# Designing a minibinder against restriction endonuclease subunit S

The target is restriction endonuclease subunit S from Pleurocapsales, possibly a single domain of it.

Target sequence: MSSTPPEINALIKRFNNELDWIEGKATEGLEFIRIVLERFPENPTLVRLFAFLNNAIFFVNLQRSRLQIIVNEIDVIDMASYEEFKEMAEKLDRQLDLILEAKSIFSGIIECLKKLK

Starting binder sequence: MARDLSPAERRRVTREIDRELDRILARPEDYSYDEAIEILADAADVLATPFASRRLLRKMKRIFAIAQRRAA

Predicted starting complex, target first:
């Protein structure tokens, strides 16, 4: 039985939504850059941007794994001290801030790629 | 790739990248758009590791913004 506080559940939901958004956009960017690379197959900047978008996918997978570890710890703690739940919420919040900073960069790269048409 | 390196090697690479970002931010006129993108791509390898930080990402964002303004 989980006794997860609503604040933590909201953070988990937000966390997943942001990761899903990043993955979707990176996937779109990868599809787009493959088209551009057909025209400029050895352009070193385009090749590096392709690598960058693949790193966005790896980033998402890493953050999902870290989230699952935190969720599993919360489920095991059950009725643990308020301090432990507070520490978990702070950990989630810091990770969410990291994700939001990364999202800003990934969004900017994808918009730049769209202008290369 | 940064994912394949030992933790000590990953820390060293992250510090090297962080220093290079600082060099670009200190004298952005010394770097072309393509050079900035190259460094940002190298920094993105850190995102796939536990050593990614908000500070590093903010530097990347600033560099990207400068590069976009110069290309416009």
């Amino acid at each position: 039985m989980s006794s997860t506080p609503p604040e933590i559940n909201a953070l988990i939901k937000r966390f997943n939504n942001e990761l899903d958004w990043i993955e979707g956009k990176a996937t779109e960017g990868l599809e787009f850059i493959r088209i551009v690379l057909e025209r400029f197959p050895e352009n070193p900047t385009l090749v590096r941007l392709f690598a960058f978008l693949n790193n966005a996918i790896f980033f998402v997978n890493l953050q999902r794994s870290r989230l699952q570890i935190i969720v599993n710890e919360i489920d095991v703690i059950d009725m643990a001290s308020y301090e432990e739940f507070k520490e978990m919420a702070e950990k989630l919040d810091r990770q969410l801030d990291l994700i939001l900073e990364a999202k800003s960069i990934f969004s900017g790269i994808i918009e730049c790629l769209k202008k290369l048409k | 790739m940064a994912r394949d390196l030992s933790p000590a090697e990953r820390r060293r690479v992250t510090r090297e990248i962080d220093r290079e970002l600082d060099r670009i931010l200190a004298r952005p006129e010394d770097y072309s758009y393509d050079e900035a993108i190259e460094i940002l791509a190298d920094a993105a390898d850190v995102l796939a590791t536990p050593f990614a930080s908000r500070r590093l990402l903010r530097k990347m964002k600033r560099i990207f913004a400068i590069a976009q303004r110069r290309a416009a």

All structures and outcomes here are model predictions, and none has been checked by experiment.

## Step 1

What happens when the binder's helix 3 is edited from phenylalanine 64 to valine?

Result: Predicted binding is improved, and this design becomes the current lead. Phe64 lies against the target's Gly108, Ile109 and Cys112, while valine keeps only Gly108 and Ile109. The binder's Met60 leaves target Phe52, but its Gln68 gains a hydrogen bond to target Glu111. A smaller side chain may let this end of the helix settle closer.

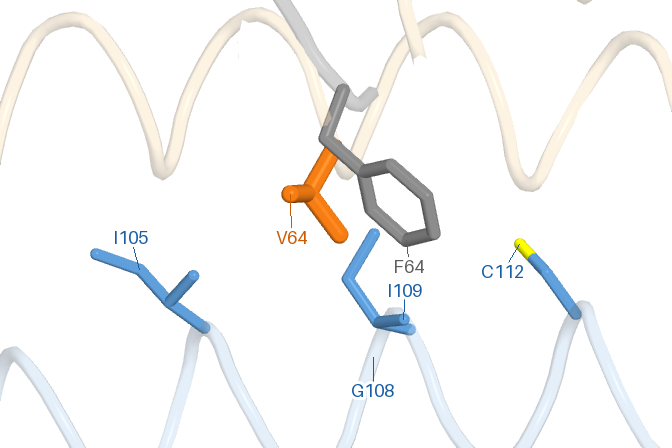
Phenylalanine 64 to valine near target Gly108, Ile109 and Cys112, with the old side chain gray, the new one orange and target residues blue. Each close-up shows one of several predicted models, with close polar atoms joined by dashes; the discussion ignores those that don't recur across predictions.

## Step 2

How does glutamine 68 to serine, one turn further along, compare?

Result: It is inferior by the score and is dropped. Gln68 rests on the target's Gly108 and Cys112 and hydrogen-bonds to Glu111. The shorter serine trades all of this for a hydrogen bond to target Lys115, apparently too little compensation.

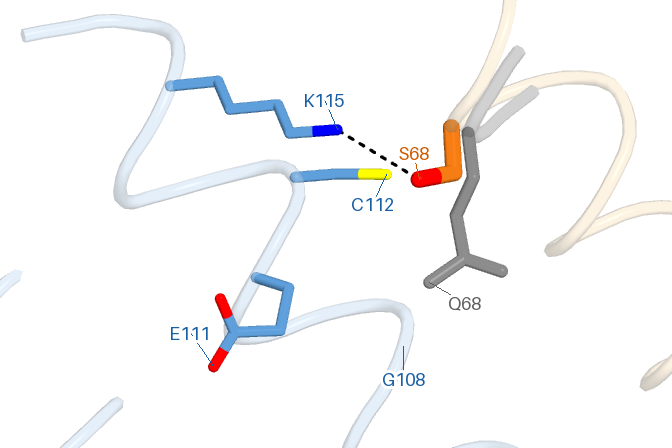
Glutamine 68 to serine, with target Gly108, Glu111, Cys112 and Lys115.

## Step 3

What does leucine 57 to proline do in helix 3?

Result: The edit is predicted to weaken binding, so leucine stays. Leu57 nestles among the target's Leu98, Glu101 and Ile105, whereas the variant cannot be placed reliably. Proline lacks the backbone hydrogen a helix needs for bonding and may distort it.

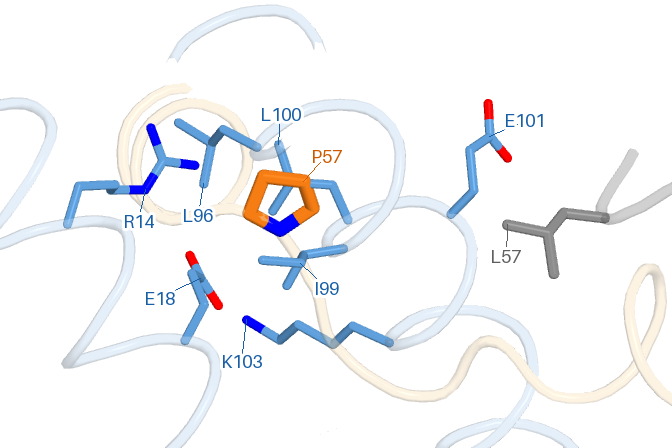
Leucine 57 to proline, overlaid on the earlier pose, with target residues including Leu96, Ile99, Leu100 and Glu101.

## Step 4

In helix 2, what follows from glutamate 38 to isoleucine?

Result: This is a predicted loss and is not kept. Glu38 has a hydrogen bond involving backbone with the target's Arg48, while isoleucine simply leans on Thr45 and Arg48. New contacts form around target Cys112 and Leu116, but others go, including the hydrogen bond from binder Asp34 to Thr45. An acid probably suits the positively charged Arg48 better.

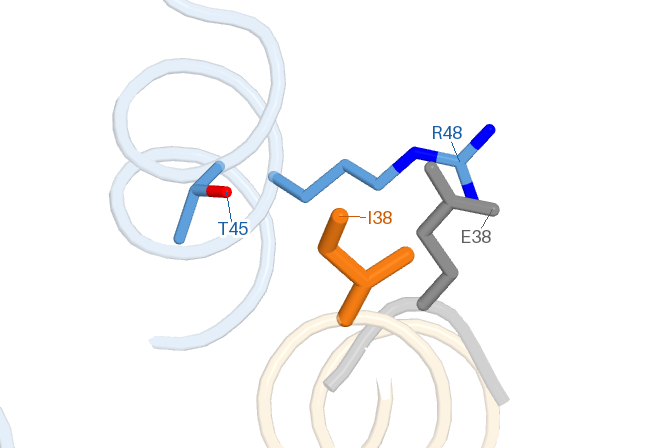
Glutamate 38 to isoleucine beside target Thr45 and Arg48.

## Step 5

What is the effect of tyrosine 33 to phenylalanine in the same helix?

Result: Predicted binding strengthens, giving a new lead. Tyr33 only grazes the target's Cys112, but phenylalanine meets Leu116, and the binder's Leu57 adds contact with target Ala102. Without its hydroxyl, the ring may sit more comfortably on this nonpolar surface.

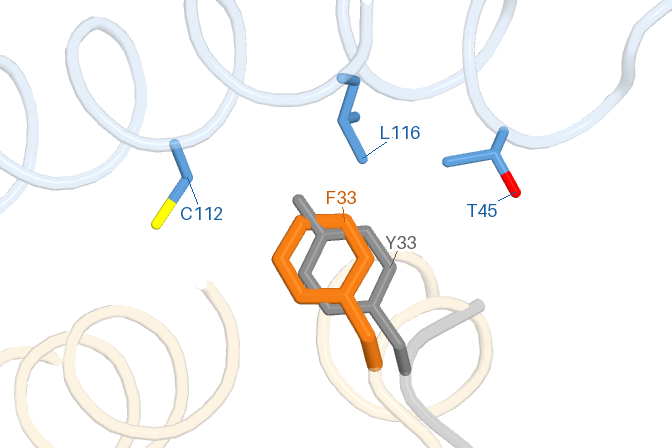
Tyrosine 33 to phenylalanine, with target Thr45, Cys112 and Leu116.

## Step 6

How does aspartate 45 to glutamate, also in helix 2, fare?

Result: It is superior by the score and is carried forward. Asp45 hydrogen-bonds to the target's Asn55, which glutamate merely brushes, so the contacts do not explain the gain. Glutamate's greater preference for helices is one possibility.

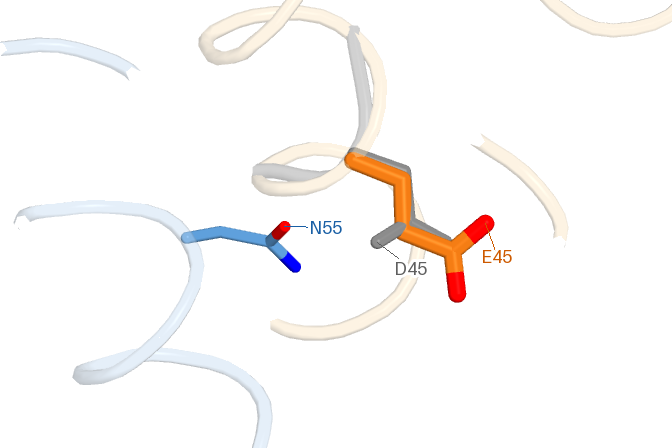
Aspartate 45 to glutamate beside target Asn55.

## Step 7

What about the same exchange earlier in the helix, aspartate 34 to glutamate?

Result: Predicted binding is essentially unchanged, and the current lead keeps aspartate. A hydrogen bond to the target's Thr45 gives way to simple contact with that residue, which seems an even trade.

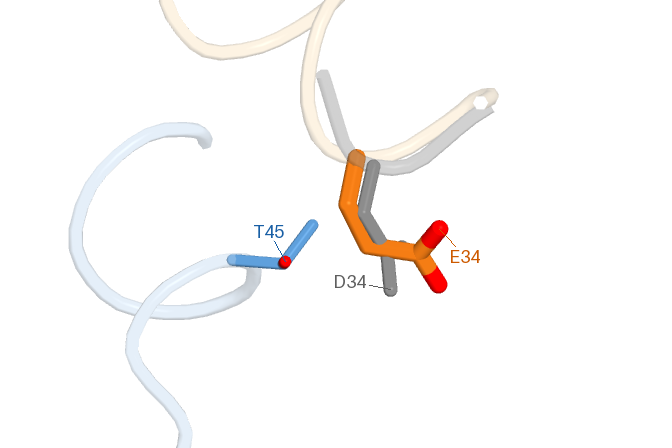
Aspartate 34 to glutamate beside target Thr45.

## Step 8

Back in helix 3, what comes of lysine 61 to tyrosine?

Result: The edit is predicted to be severely damaging and is discarded. Lys61 forms a salt bridge, a pairing of opposite charges, with the target's Glu101 and lies along Ser104 and Ile105. The variant has no dependable placement. Losing the charge, adding a rigid ring, or both could be responsible.

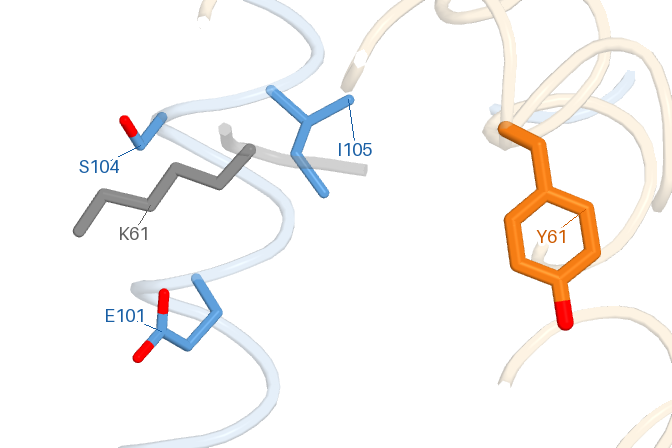
Lysine 61 to tyrosine, overlaid on the earlier pose, with target Glu101, Ser104 and Ile105.

## Step 9

What if helix 2 takes both alanine 41 to isoleucine and alanine 44 to arginine?

Result: The pair brings a large predicted loss, and both alanines stay. Ala41 sits against the target's Arg48 and Ala44 against Phe52, while the variant's position is uncertain. Larger side chains may hold the helices apart, though neither edit can be blamed individually.

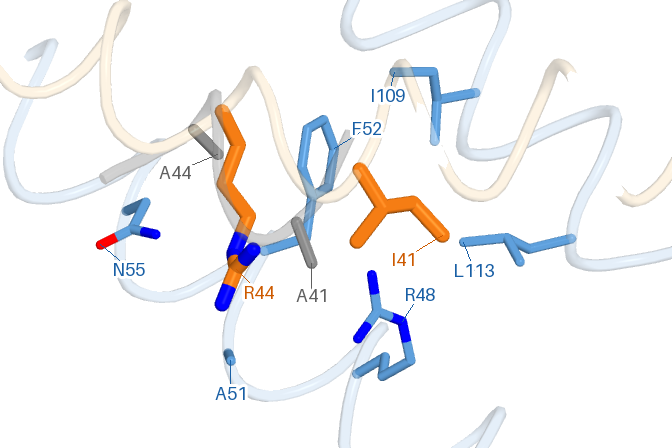
Alanine 41 to isoleucine and alanine 44 to arginine, with target residues including Arg48, Phe52 and Asn55.

## Step 10

How does the binder respond to leucine 57 to glutamate?

Result: Predicted binding is sharply reduced, so the lead stands. Leu57 touches the target's Leu98, Glu101, Ala102 and Ile105, and the model finds no trustworthy arrangement with glutamate. Burying a negative charge in a mostly nonpolar site, next to another acid, is probably costly.

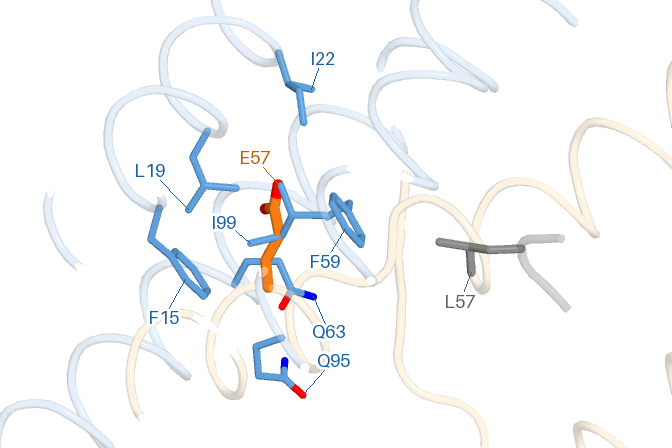
Leucine 57 to glutamate, overlaid on the earlier pose, with target residues including Phe59, Gln95 and Ile99.

## Step 11

Where does leucine 47 to aspartate, late in helix 2, leave the design?

Result: It is far inferior by the score and is set aside. Leu47 contacts the target's Phe106, but the aspartate variant cannot be positioned with confidence. A short, charged side chain is likely a poor partner for that hydrophobic ring.

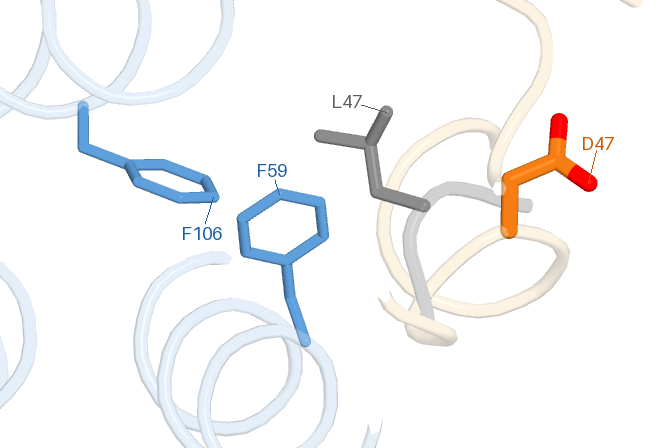
Leucine 47 to aspartate, overlaid on the earlier pose, with target Phe59 and Phe106.

## Step 12

What difference does valine 64 to isoleucine make?

Result: A loss is predicted, and valine remains. Isoleucine keeps the target's Gly108 and Ile109 and adds Ile105. The binder's Met60 regains target Phe52, while its Gln68 slips off Gly108. Together with step 1, this suggests that extra bulk here hinders a close approach.

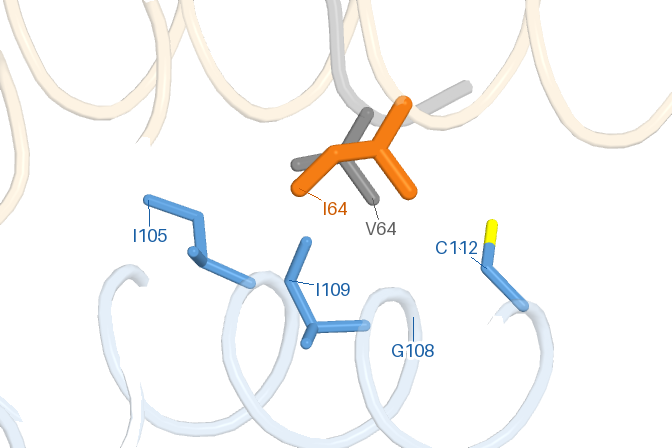
Valine 64 to isoleucine, with target Ile105, Gly108, Ile109 and Cys112.

## Step 13

How does leucine 57 to tryptophan turn out?

Result: It is predicted to weaken binding greatly and is not adopted. Tryptophan retains leucine's partners and also reaches the target's Phe59. Binder Asp34 rests against target Thr45, while binder Arg54 loses Leu98. These contacts hardly account for so large a drop, but the double ring may be too bulky.

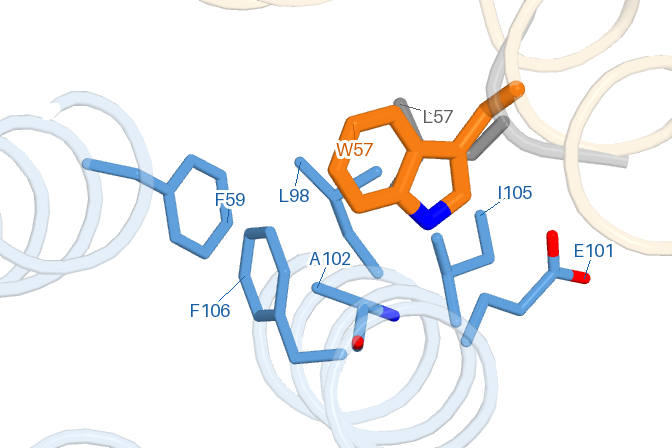
Leucine 57 to tryptophan, with target Phe59, Leu98, Glu101, Ala102, Ile105 and Phe106.

## Step 14

What happens when aspartate 34 to glutamate is combined with proline 50 to glycine, in the loop between helices 2 and 3?

Result: The pair is predicted to be advantageous, and both edits enter the lead. Glu34 again replaces the hydrogen bond to target Thr45 with simple contact, and Gly50 preserves proline's backbone hydrogen bond to target Arg66. Binder Ala48 and Arg54 lose target Phe58 and Leu98, respectively.

Since Glu34 alone is neutral in step 7, the gain points to glycine or to the combination. The contacts do not explain it, although a more flexible loop might help the helices settle.

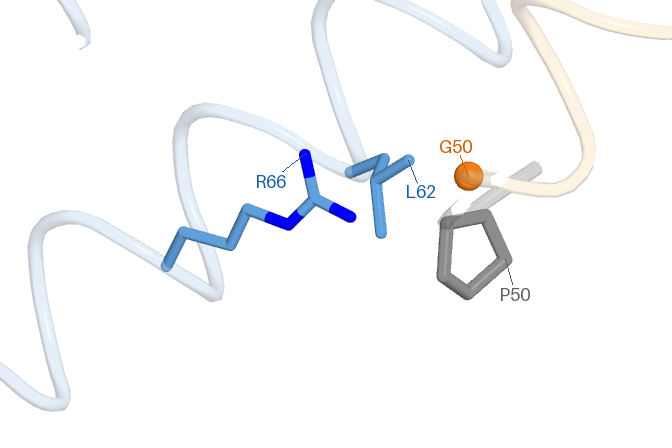
Proline 50 to glycine, with target Leu62 and Arg66.

## Step 15

What does methionine 60 to aspartate do in helix 3?

Result: It is tolerated in the prediction, with no clear gain, so methionine stays. Met60 rests on the target's Ile105, whereas aspartate finds no consistent partner. The binder also adopts another pose, so the tie does not show that an acid fits the original site.

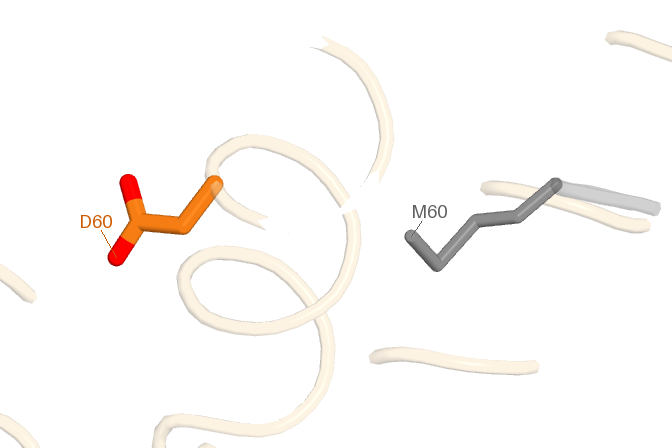
Methionine 60 to aspartate, with the old binder overlaid on the new pose and no target residue near enough to draw.

## Step 16

What is the outcome of leucine 57 to glutamine?

Result: The predicted loss is large, and the lead is retained. Glutamine only skims the target's Leu98, Glu101 and Ile105, and the binder shifts. Its Leu40 leaves target Phe52, its Gly50 loses the bond to Arg66, and its Lys61 loses the salt bridge to Glu101. Even without a charge, a polar amide seems unable to anchor this site.

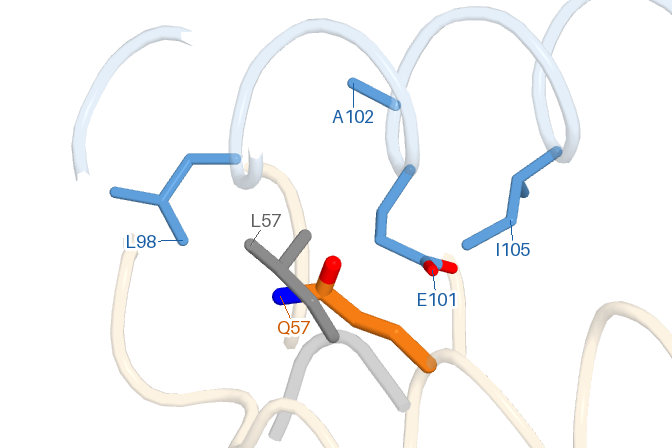
Leucine 57 to glutamine, with target Leu98, Glu101, Ala102 and Ile105.

## Step 17

And what of leucine 57 to tyrosine?

Result: Predicted binding is improved, and tyrosine joins the lead. It keeps the target's Leu98, Glu101, Ala102 and Ile105 and extends to Phe59. Binder Ile37 gains target Arg48 and Ile109, and Arg54 recovers Leu98, though Lys61 loses Ile105. Tryptophan reaches the same partners, so shape probably matters: a single ring may fill the site without crowding it.

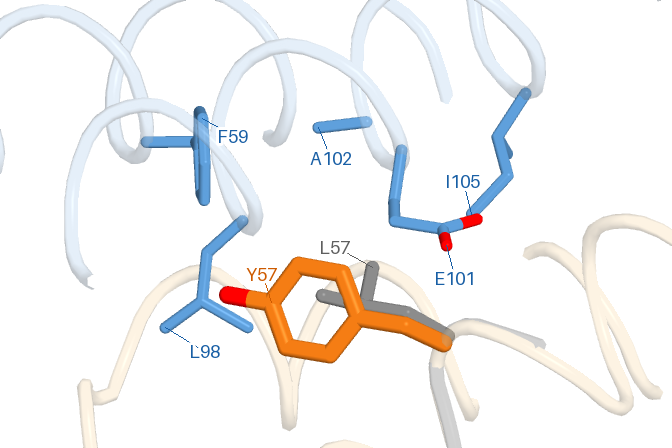
Leucine 57 to tyrosine, with target Phe59, Leu98, Glu101, Ala102 and Ile105.

## Step 18

Near the end of helix 3, what follows from alanine 67 to aspartate?

Result: The edit is predicted to be highly damaging and is left out. Ala67 has only a glancing contact with the target's Cys112. Aspartate holds no lasting contact, and the binder sits in a different arrangement. A charge may be hard to accommodate here, and aspartate also favors helices less than alanine does.

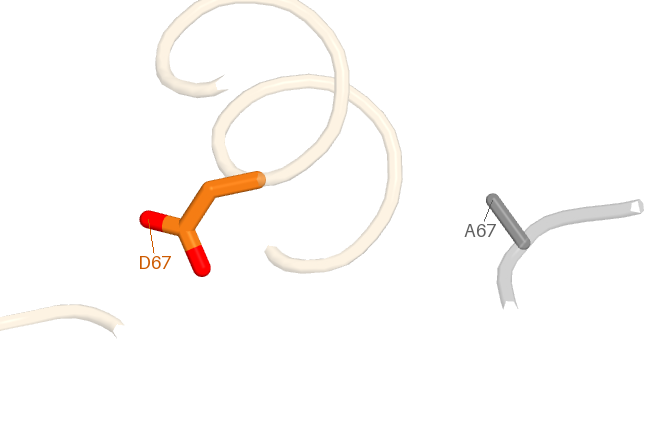
Alanine 67 to aspartate, with the old binder overlaid on the new pose and no target residue near enough to draw.

## Step 19

How does glutamine 68 to arginine compare with the current lead?

Result: The two are about level by the score, and glutamine is kept. Arginine stays on the target's Gly108, loses Cys112 and turns the hydrogen bond with Glu111 into a salt bridge. Binder Phe33 also gains target Leu49. Given serine's result, reaching Glu111 may matter more than carrying a charge.

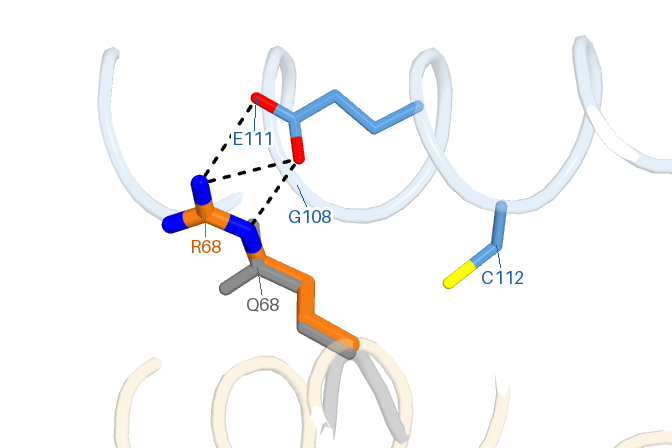
Glutamine 68 to arginine, with target Gly108, Glu111 and Cys112.

## What this target wants from a binder

The best design is the lead from step 17, which carries Phe33, Glu34, Glu45, Gly50, Tyr57 and Val64. It is far superior to the start by the score, and its interface is predicted with confidence.

Final binder sequence: MARDLSPAERRRVTREIDRELDRILARPEDYSFEEAIEILADAAEVLATGFASRRLYRKMKRIVAIAQRRAA

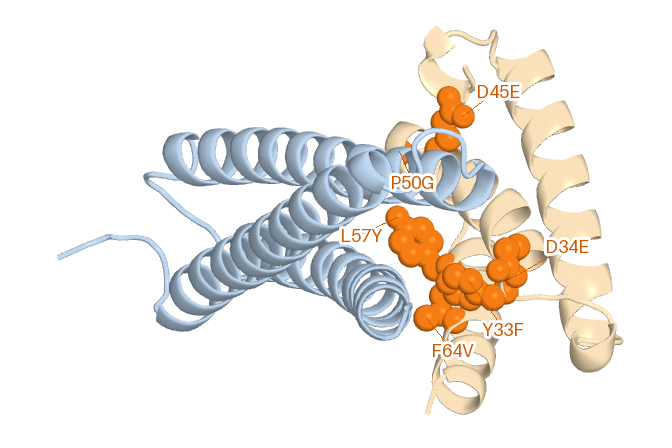
The final complex, with the target pale blue, the binder pale orange and side chains that differ from the start as orange spheres.

Along the binder's helix 3, the predictions favor a single aromatic ring at position 57, with tyrosine lying among the target's Phe59, Leu98, Ala102 and Ile105 and leucine the next best tried. They favor a compact valine at 64, opposite target Gly108 and Ile109. Beside these nonpolar contacts, they prefer lysine at 61 for target Glu101 and a long polar side chain at 68 for Glu111.

Along helix 2, the predictions favor phenylalanine at 33, glutamate at 45, leucine at 47, and the alanines at 41 and 44 that allow close approach. The binder's Ile37 and Leu40 cover target Leu49 and Phe52, while its Glu38 and Asp42 pair with target Arg48. Glycine at loop position 50, favored alongside Glu34, keeps the backbone bond to target Arg66.

The predictions disfavor proline, glutamate, glutamine or tryptophan at 57, aspartate at 47 or 67, isoleucine at 38, tyrosine at 61 and serine at 68. They also count against extra bulk at 64, or at 41 and 44 together. Overall, they reward side chains of fitting size and polarity more than they reward added contacts.